The surface this binder covered was a largely helical stretch of a family 4 glycosyltransferase from Eubacteriales, mixing hydrophobic side chains with charged and polar ones. The binder was a helical miniprotein of 70 residues.

Target: HFGLKKDSYILFLGRLVPEKGIRYLVEAFKNVKTDKKLVIAGGSSDTDSFMEELKDLAKGDDRIFFTGFVQGAMLDELYSNAYIYTLPSDLEGMPLSLLEAMSYGNCCLVSDIPECAEVVEDKALIFKKSDVEDLREKLQDACDHPEMVMKMKNQAADFICEKYNWDEVVRETMKLYTRK

Starting binder: METLEEMLERMKERVSEKGLRAFYVNFNYAARRLARKYAEEGKSPEEFMKALKKLMKEFEEYYEKKFGGR

A model of the two together, with the target as the first chain:
Amino acid sequence: HFGLKKDSYILFLGRLVPEKGIRYLVEAFKNVKTDKKLVIAGGSSDTDSFMEELKDLAKGDDRIFFTGFVQGAMLDELYSNAYIYTLPSDLEGMPLSLLEAMSYGNCCLVSDIPECAEVVEDKALIFKKSDVEDLREKLQDACDHPEMVMKMKNQAADFICEKYNWDEVVRETMKLYTRK
Amino acid sequence: METLEEMLERMKERVSEKGLRAFYVNFNYAARRLARKYAEEGKSPEEFMKALKKLMKEFEEYYEKKFGGR
Repeated sequence: HFGLKKDSYILFLGRLVPEKGIRYLVEAFKNVKTDKKLVIAGGSSDTDSFMEELKDLAKGDDRIFFTGFVQGAMLDELYSNAYIYTLPSDLEGMPLSLLEAMSYGNCCLVSDIPECAEVVEDKALIFKKSDVEDLREKLQDACDHPEMVMKMKNQAADFICEKYNWDEVVRETMKLYTRK
Repeated sequence: METLEEMLERMKERVSEKGLRAFYVNFNYAARRLARKYAEEGKSPEEFMKALKKLMKEFEEYYEKKFGGR
């Protein structure tokens, strides 16, 4: 649908709001040496002022693309063909896009906030919250080591589906109500 | 508060034809998060599990209606 080749881009997907850490991602990526693109998928529910700010930050780097809002088949393509998925958030309630990304078999790079770290465990790459240089280093390392990225992709879906299966919902729920 | 139905509506909006597995992962994740809230509010596990099963059935009917025939 977008014509993007498999493994040719780093993906962010979600609402474009400051707490998702997109500024850190753009700043870090500009200092990553790679031929991969950065695809920022999403939009705003109101004005595009934050979108304009992000585009200003991206000026001078023609590897950075903004798709606007995506859904349906386009969403499936973006999750299916990404080299890595990123979620550089300062704050998350329920990181649903991260769970989606893993279920599509993505190598994910997330901030170390509890909401992300407890989801991914050791099955994703982690950078220190708000730390642009740490994010840059992790992005560069991922771009330089496709075998590591492929290994992470190959284990992500099975891991996340096993972790969040119905039997586990039942078991964990009953633990909350037991007095043991 | 009445986050189970809000959760389901968000997940209906996100689901794609190839995204059913992602839906189940998200639903199960959210259910585990909401179980703690229900327990803290003193609600019974039977009420919670009944609500979850009802919502899962509603979603499966929605998905079949939207993407059925495959």

All structures and outcomes here came from prediction, and real binding may differ. Substituted residues are always the binder's, and the partners they touch are the target's.

## Trial 1

We begin in the binder's second helix, with Val25 to Pro and Arg33 to Tyr. Val25 lay against Leu99, Ile160, Cys161 and Tyr164, while Arg33 touched Met94 and hydrogen-bonded to the Gly93 backbone. Computed against the starting design, the pair was negative for binding. Proline kept only Cys161 and probably strained the helix, and tyrosine lost the hydrogen bond.

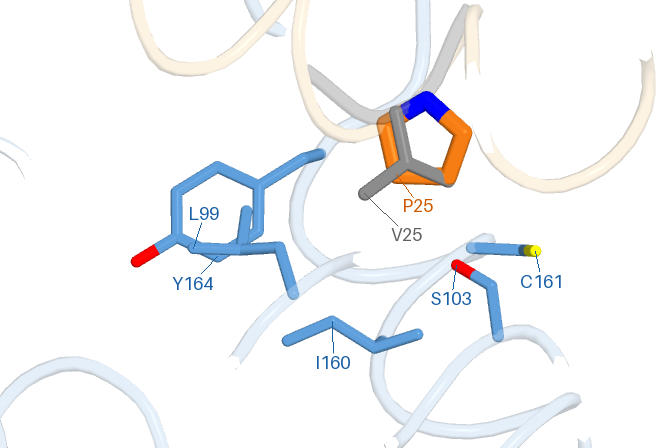
Val25 to Pro near target Leu99, Ile160, Cys161 and Tyr164, with the old side chain gray, the new orange and target residues blue. Here and below, any dashes link polar atoms that lie close in one sampled model; the text goes by what most predictions agree on, which may be fewer bonds.

## Trial 2

Next came Asn28 to Trp and Arg36 to Ile. Asn28 hydrogen-bonded to the Tyr164 backbone and touched Asn165 and Val169; Arg36 met Leu176. I'd call this a predicted loser. Isoleucine kept Leu176 and tryptophan reached Trp166, but that may not have repaid the lost backbone bond.

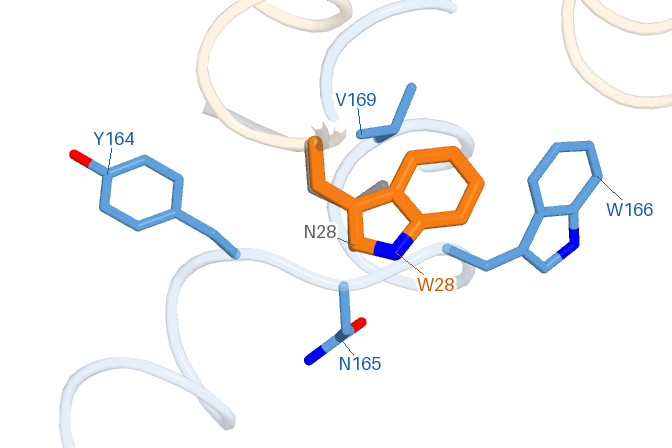
Asn28 to Trp beside target Tyr164, Asn165, Trp166 and Val169.

## Trial 3

Asn28 to Lys altered the same hydrogen-bond partner of Tyr164, while Tyr29 to Ile replaced a ring resting on Met94, Pro95, Leu96, Leu99 and Tyr164. Together they were predicted to strongly disfavor complex formation. No reliable binding arrangement emerged, perhaps because neighboring anchors went at once.

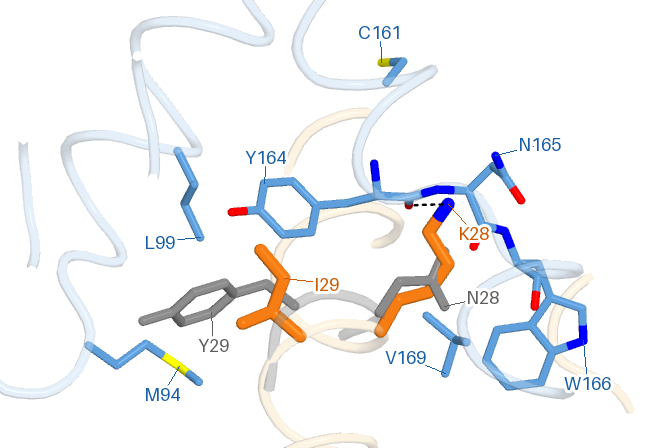
Tyr29 to Ile and Asn28 to Lys near target Met94, Leu99, Tyr164 and Asn165.

## Trial 4

Ala22 to Val and Ala30 to Ser changed small residues, one against Glu100, the other grazing Met94. Predicted binding strength was lower than for the starting design. Valine added Ser103 and Tyr104, and serine brushed Leu96, so lost packing was not the explanation. Both form helices less readily than alanine, which may have mattered.

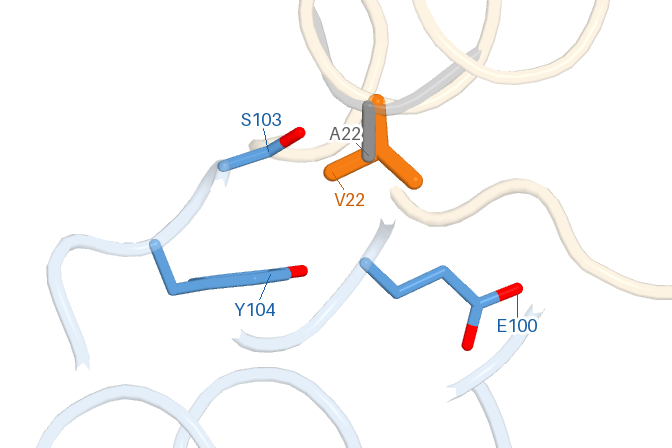
Ala22 to Val by target Glu100, Ser103 and Tyr104.

## Trial 5

Arg32 to Leu came with Ser44 to Thr. Arg32 touched Tyr164 and Val169 and hydrogen-bonded to the Lys163 backbone; Ser44, in a loop, skimmed Tyr177. Predicted binding went up sharply, and this became the current lead.

Leucine nestled among Tyr164, Glu168, Val169 and Glu172, while threonine made no lasting contact. The binder shifted, bringing its Lys18 and Gly19 to target Tyr104 and its Leu4 to Trp166. A compact hydrophobic side chain plausibly seated the helix better, though leucine was never tried alone.

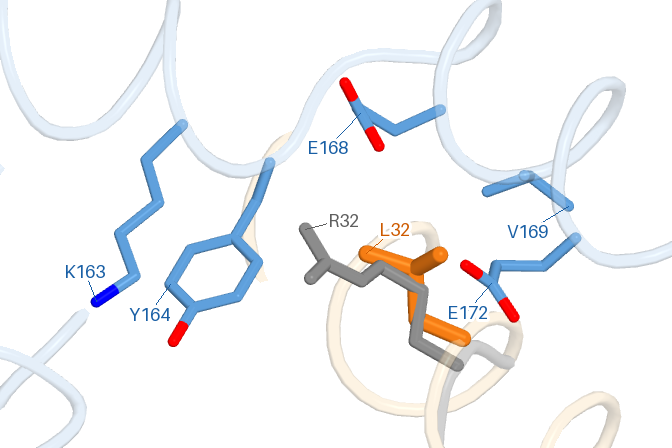
Arg32 to Leu among target Lys163, Tyr164, Glu168, Val169 and Glu172.

## Trial 6

Then came Ala35 to Leu, where alanine touched Glu172, and Lys65 to Glu, at a third-helix position grazing Gln71. If tested, this pair would be expected to come out level with the current lead. Leucine added Thr173, Leu176 and Tyr177, but binder Arg36 lost its salt bridge to Glu172, possibly cancelling the gain.

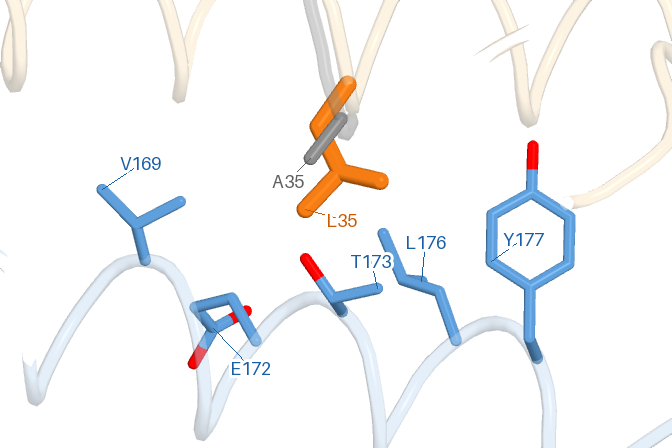
Ala35 to Leu near target Glu172, Thr173, Leu176 and Tyr177.

## Trial 7

Leu32 to Ile and Leu52 to Ile changed shape without changing size. Leu32 sat between Tyr164 and Glu172, and Leu52 brushed Trp166. The computed result was strongly negative for binding. Ile52 settled on Trp166, but Ile32 lost Tyr164, and the binder shifted, its Lys18 and Gly19 leaving Tyr104. Branching next to the backbone may have spoiled the fit.

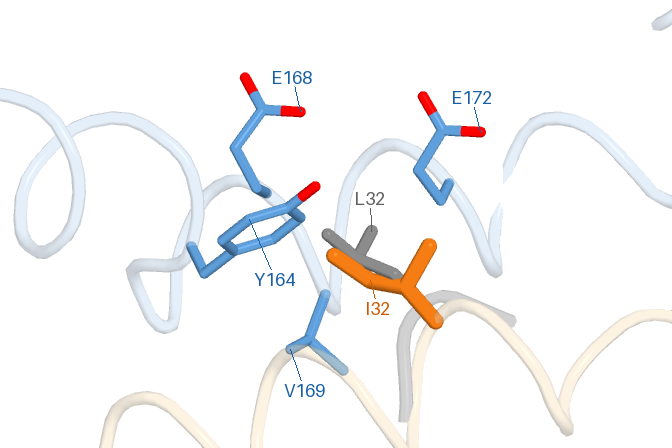
Leu32 to Ile among target Tyr164, Glu168, Val169 and Glu172.

## Trial 8

Val25 to Tyr and Leu52 to Trp put large rings where valine met Leu99, Ile160, Cys161 and Tyr164, and leucine skimmed Trp166. I'd call this a heavy loser in the prediction. No dependable complex was modelled. Crowding at valine's snug site was a plausible cause, though tryptophan could have contributed.

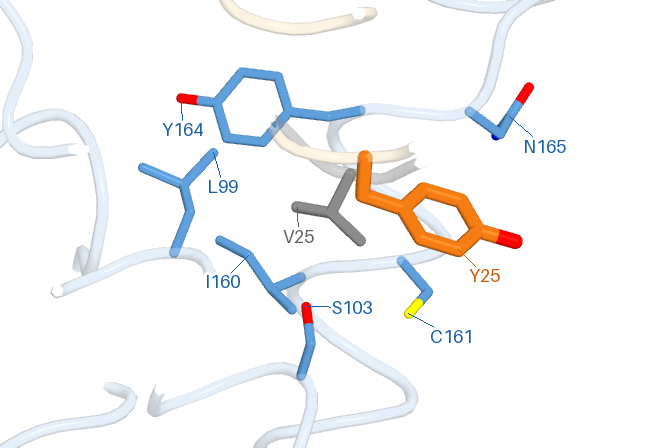
Val25 to Tyr near target Leu99, Ile160, Cys161 and Tyr164.

## Trial 9

Asn28 to Phe returned to the residue bonded to the Tyr164 backbone, alongside Lys65 to Leu at the edge of Gln71. The pair was predicted to disfavor complex formation. Phenylalanine kept the same neighbors without the hydrogen bond, and binder Tyr24 and Phe27 lost contact with Trp166. Again, bulk seemed a poor replacement for that bond.

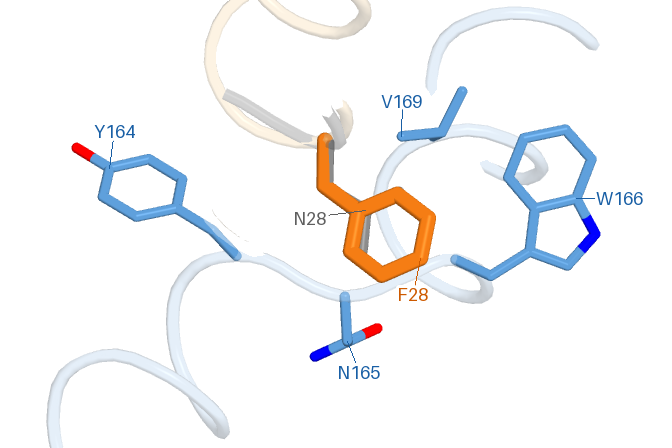
Asn28 to Phe beside target Tyr164, Asn165, Trp166 and Val169.

## Trial 10

Asn26 to Ala accompanied Phe67 to Tyr. Asn26 touched Leu99 and hydrogen-bonded to the Leu96 backbone; Phe67 rested on Leu75, Tyr79, Glu100 and Tyr104. Modelled binding strength seemed level with the current lead. Alanine only grazed the leucines, while tyrosine added a hydrogen bond to Glu100, so the effects may have offset.

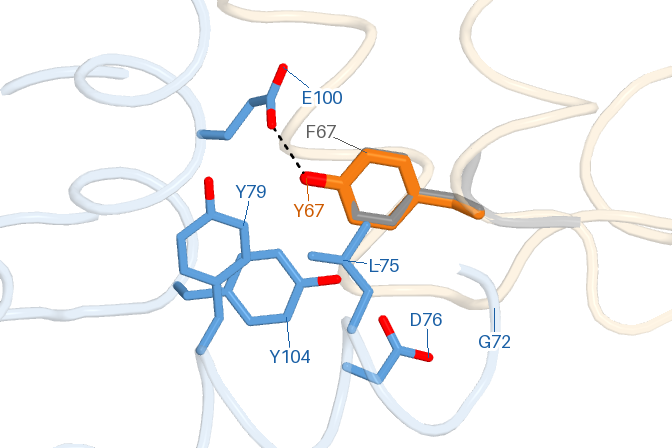
Phe67 to Tyr among target Leu75, Tyr79, Glu100 and Tyr104.

## Trial 11

Asn26 to Ala, beside Leu96 and Leu99, now came with Gly19 to Ala, where the binder's backbone hydrogen-bonded to Tyr104. Predicted binding went up, and both substitutions entered the current lead. Ala19 kept that bond and Ala26 made only glancing contact, so new contacts did not explain the gain. Alanine may have steadied the helix at either position.

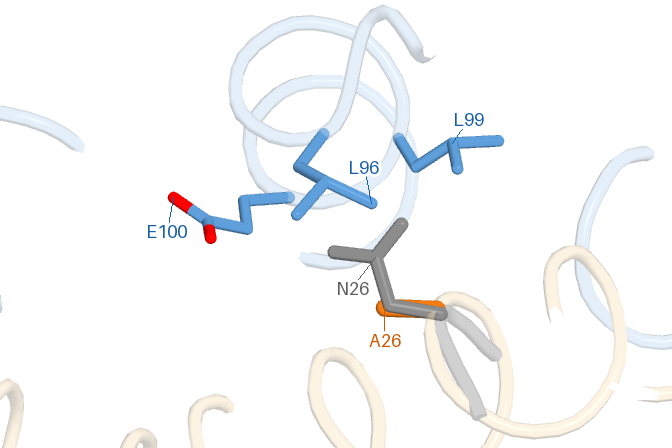
Asn26 to Ala near target Leu96, Leu99 and Glu100.

## Trial 12

Met7 to His changed a first-helix residue with no lasting target contact, and Lys65 to Glu one that skimmed Gln71. In a test, the prediction would put this level with the current lead. Histidine stayed clear of the target, and the Glu65 backbone hydrogen-bonded to Gln71. Both side chains seemed peripheral.

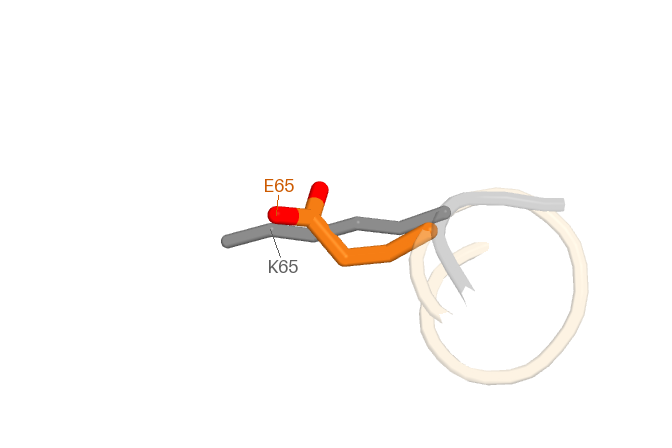
Lys65 to Glu, with no target residue near enough to draw.

## Trial 13

Ala19 to Ser came with Lys66 to Asn. Ala19 bonded through its backbone to Tyr104; Lys66 touched Leu75, formed a salt bridge with Glu100 and shared a backbone hydrogen bond with Gly72. Computed against the current lead, this was negative for binding. Serine still bonded to Tyr104, but asparagine kept only Gly72, suggesting that lysine's reach and charge mattered.

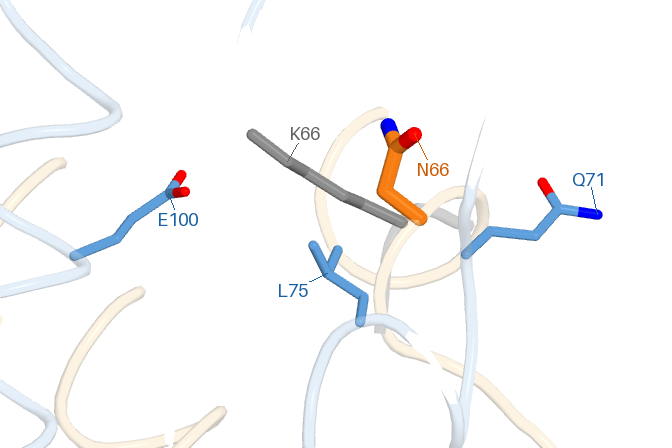
Lys66 to Asn near target Gln71, Leu75 and Glu100.

## Trial 14

Lys18 to Leu and Phe59 to Tyr altered residues lying on Tyr104 and Leu96, respectively. I'd call the pair neutral for predicted binding. Leucine kept Tyr104, presumably standing in for lysine's hydrocarbon stem, while tyrosine only brushed Met94 and Leu96.

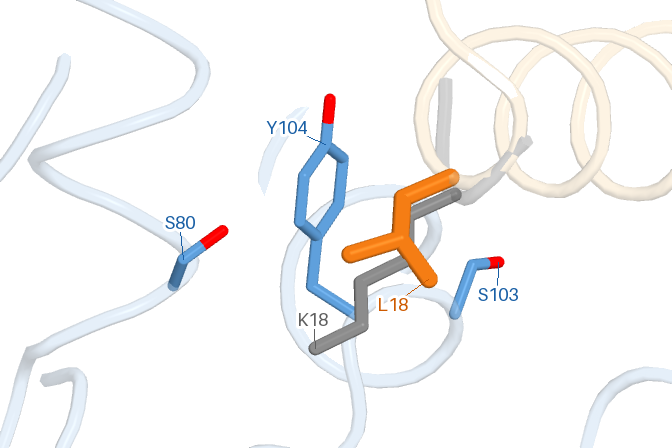
Lys18 to Leu by target Ser80, Ser103 and Tyr104.

## Trial 15

Tyr38 to Phe and Lys65 to Arg were conservative substitutions at residues grazing Leu176 and Gln71, respectively. They were predicted to leave complex formation essentially unaffected. Both contacts stayed faint, which probably left little to gain or lose.

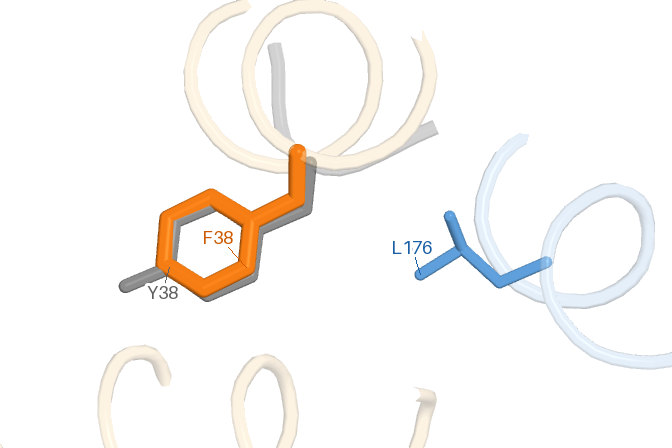
Tyr38 to Phe beside target Leu176.

## Trial 16

Tyr29 to Ile was paired with Pro45 to Glu. Tyr29 covered Met94, Pro95, Leu99 and Tyr164, and Pro45 met Leu176 and Tyr177. Predicted binding strength was lower than for the current lead. Isoleucine lost Pro95 and Leu99, and glutamate lost Leu176, so thinner hydrophobic packing was the likely cost.

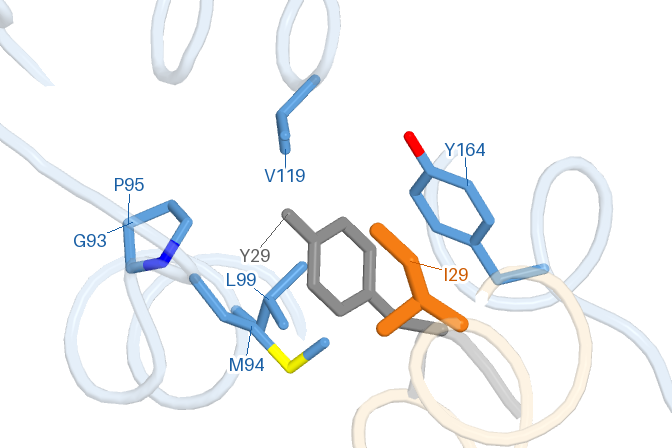
Tyr29 to Ile near target Met94, Pro95, Leu99 and Tyr164.

## What the target wanted

The overall best design came from trial 11 and carried Gly19 to Ala, Asn26 to Ala, Arg32 to Leu and Ser44 to Thr. It was predicted to bind far better than the start, with a confidently modelled interface.

Final binder: METLEEMLERMKERVSEKALRAFYVAFNYAALRLARKYAEEGKTPEEFMKALKKLMKEFEEYYEKKFGGR

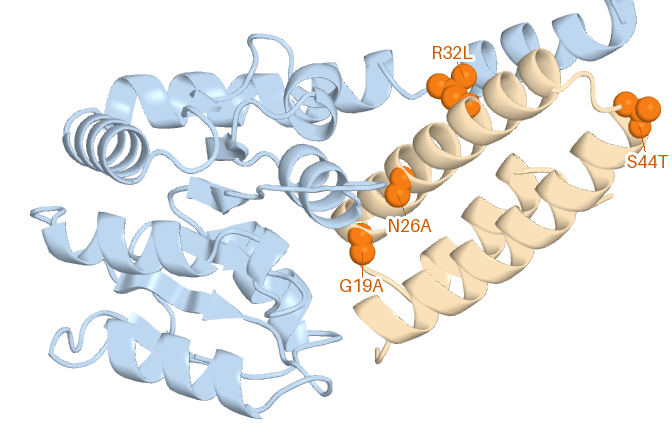
The final complex, with the target pale blue, the binder pale orange and the substituted side chains as orange spheres.

Substitutions came in pairs, so single-position lessons remain inferences. The predictions favored a second helix with compact Val25 against target Leu99 and Ile160, Asn28 bonding to the Tyr164 backbone, aromatic Tyr29 over Met94 and Pro95, and Leu32 between Tyr164 and Glu172. Alanine suited binder positions 19, 22 and 26. In the third helix, they favored Pro45 on Leu176, long, positive Lys66 toward Glu100, and an aromatic ring at 67. Binder positions 7, 18, 38 and 65 appeared tolerant.

The predictions argued against proline or a large ring at 25, trading asparagine for bulk at 28, isoleucine at 29 or 32, and a short, neutral side chain at 66.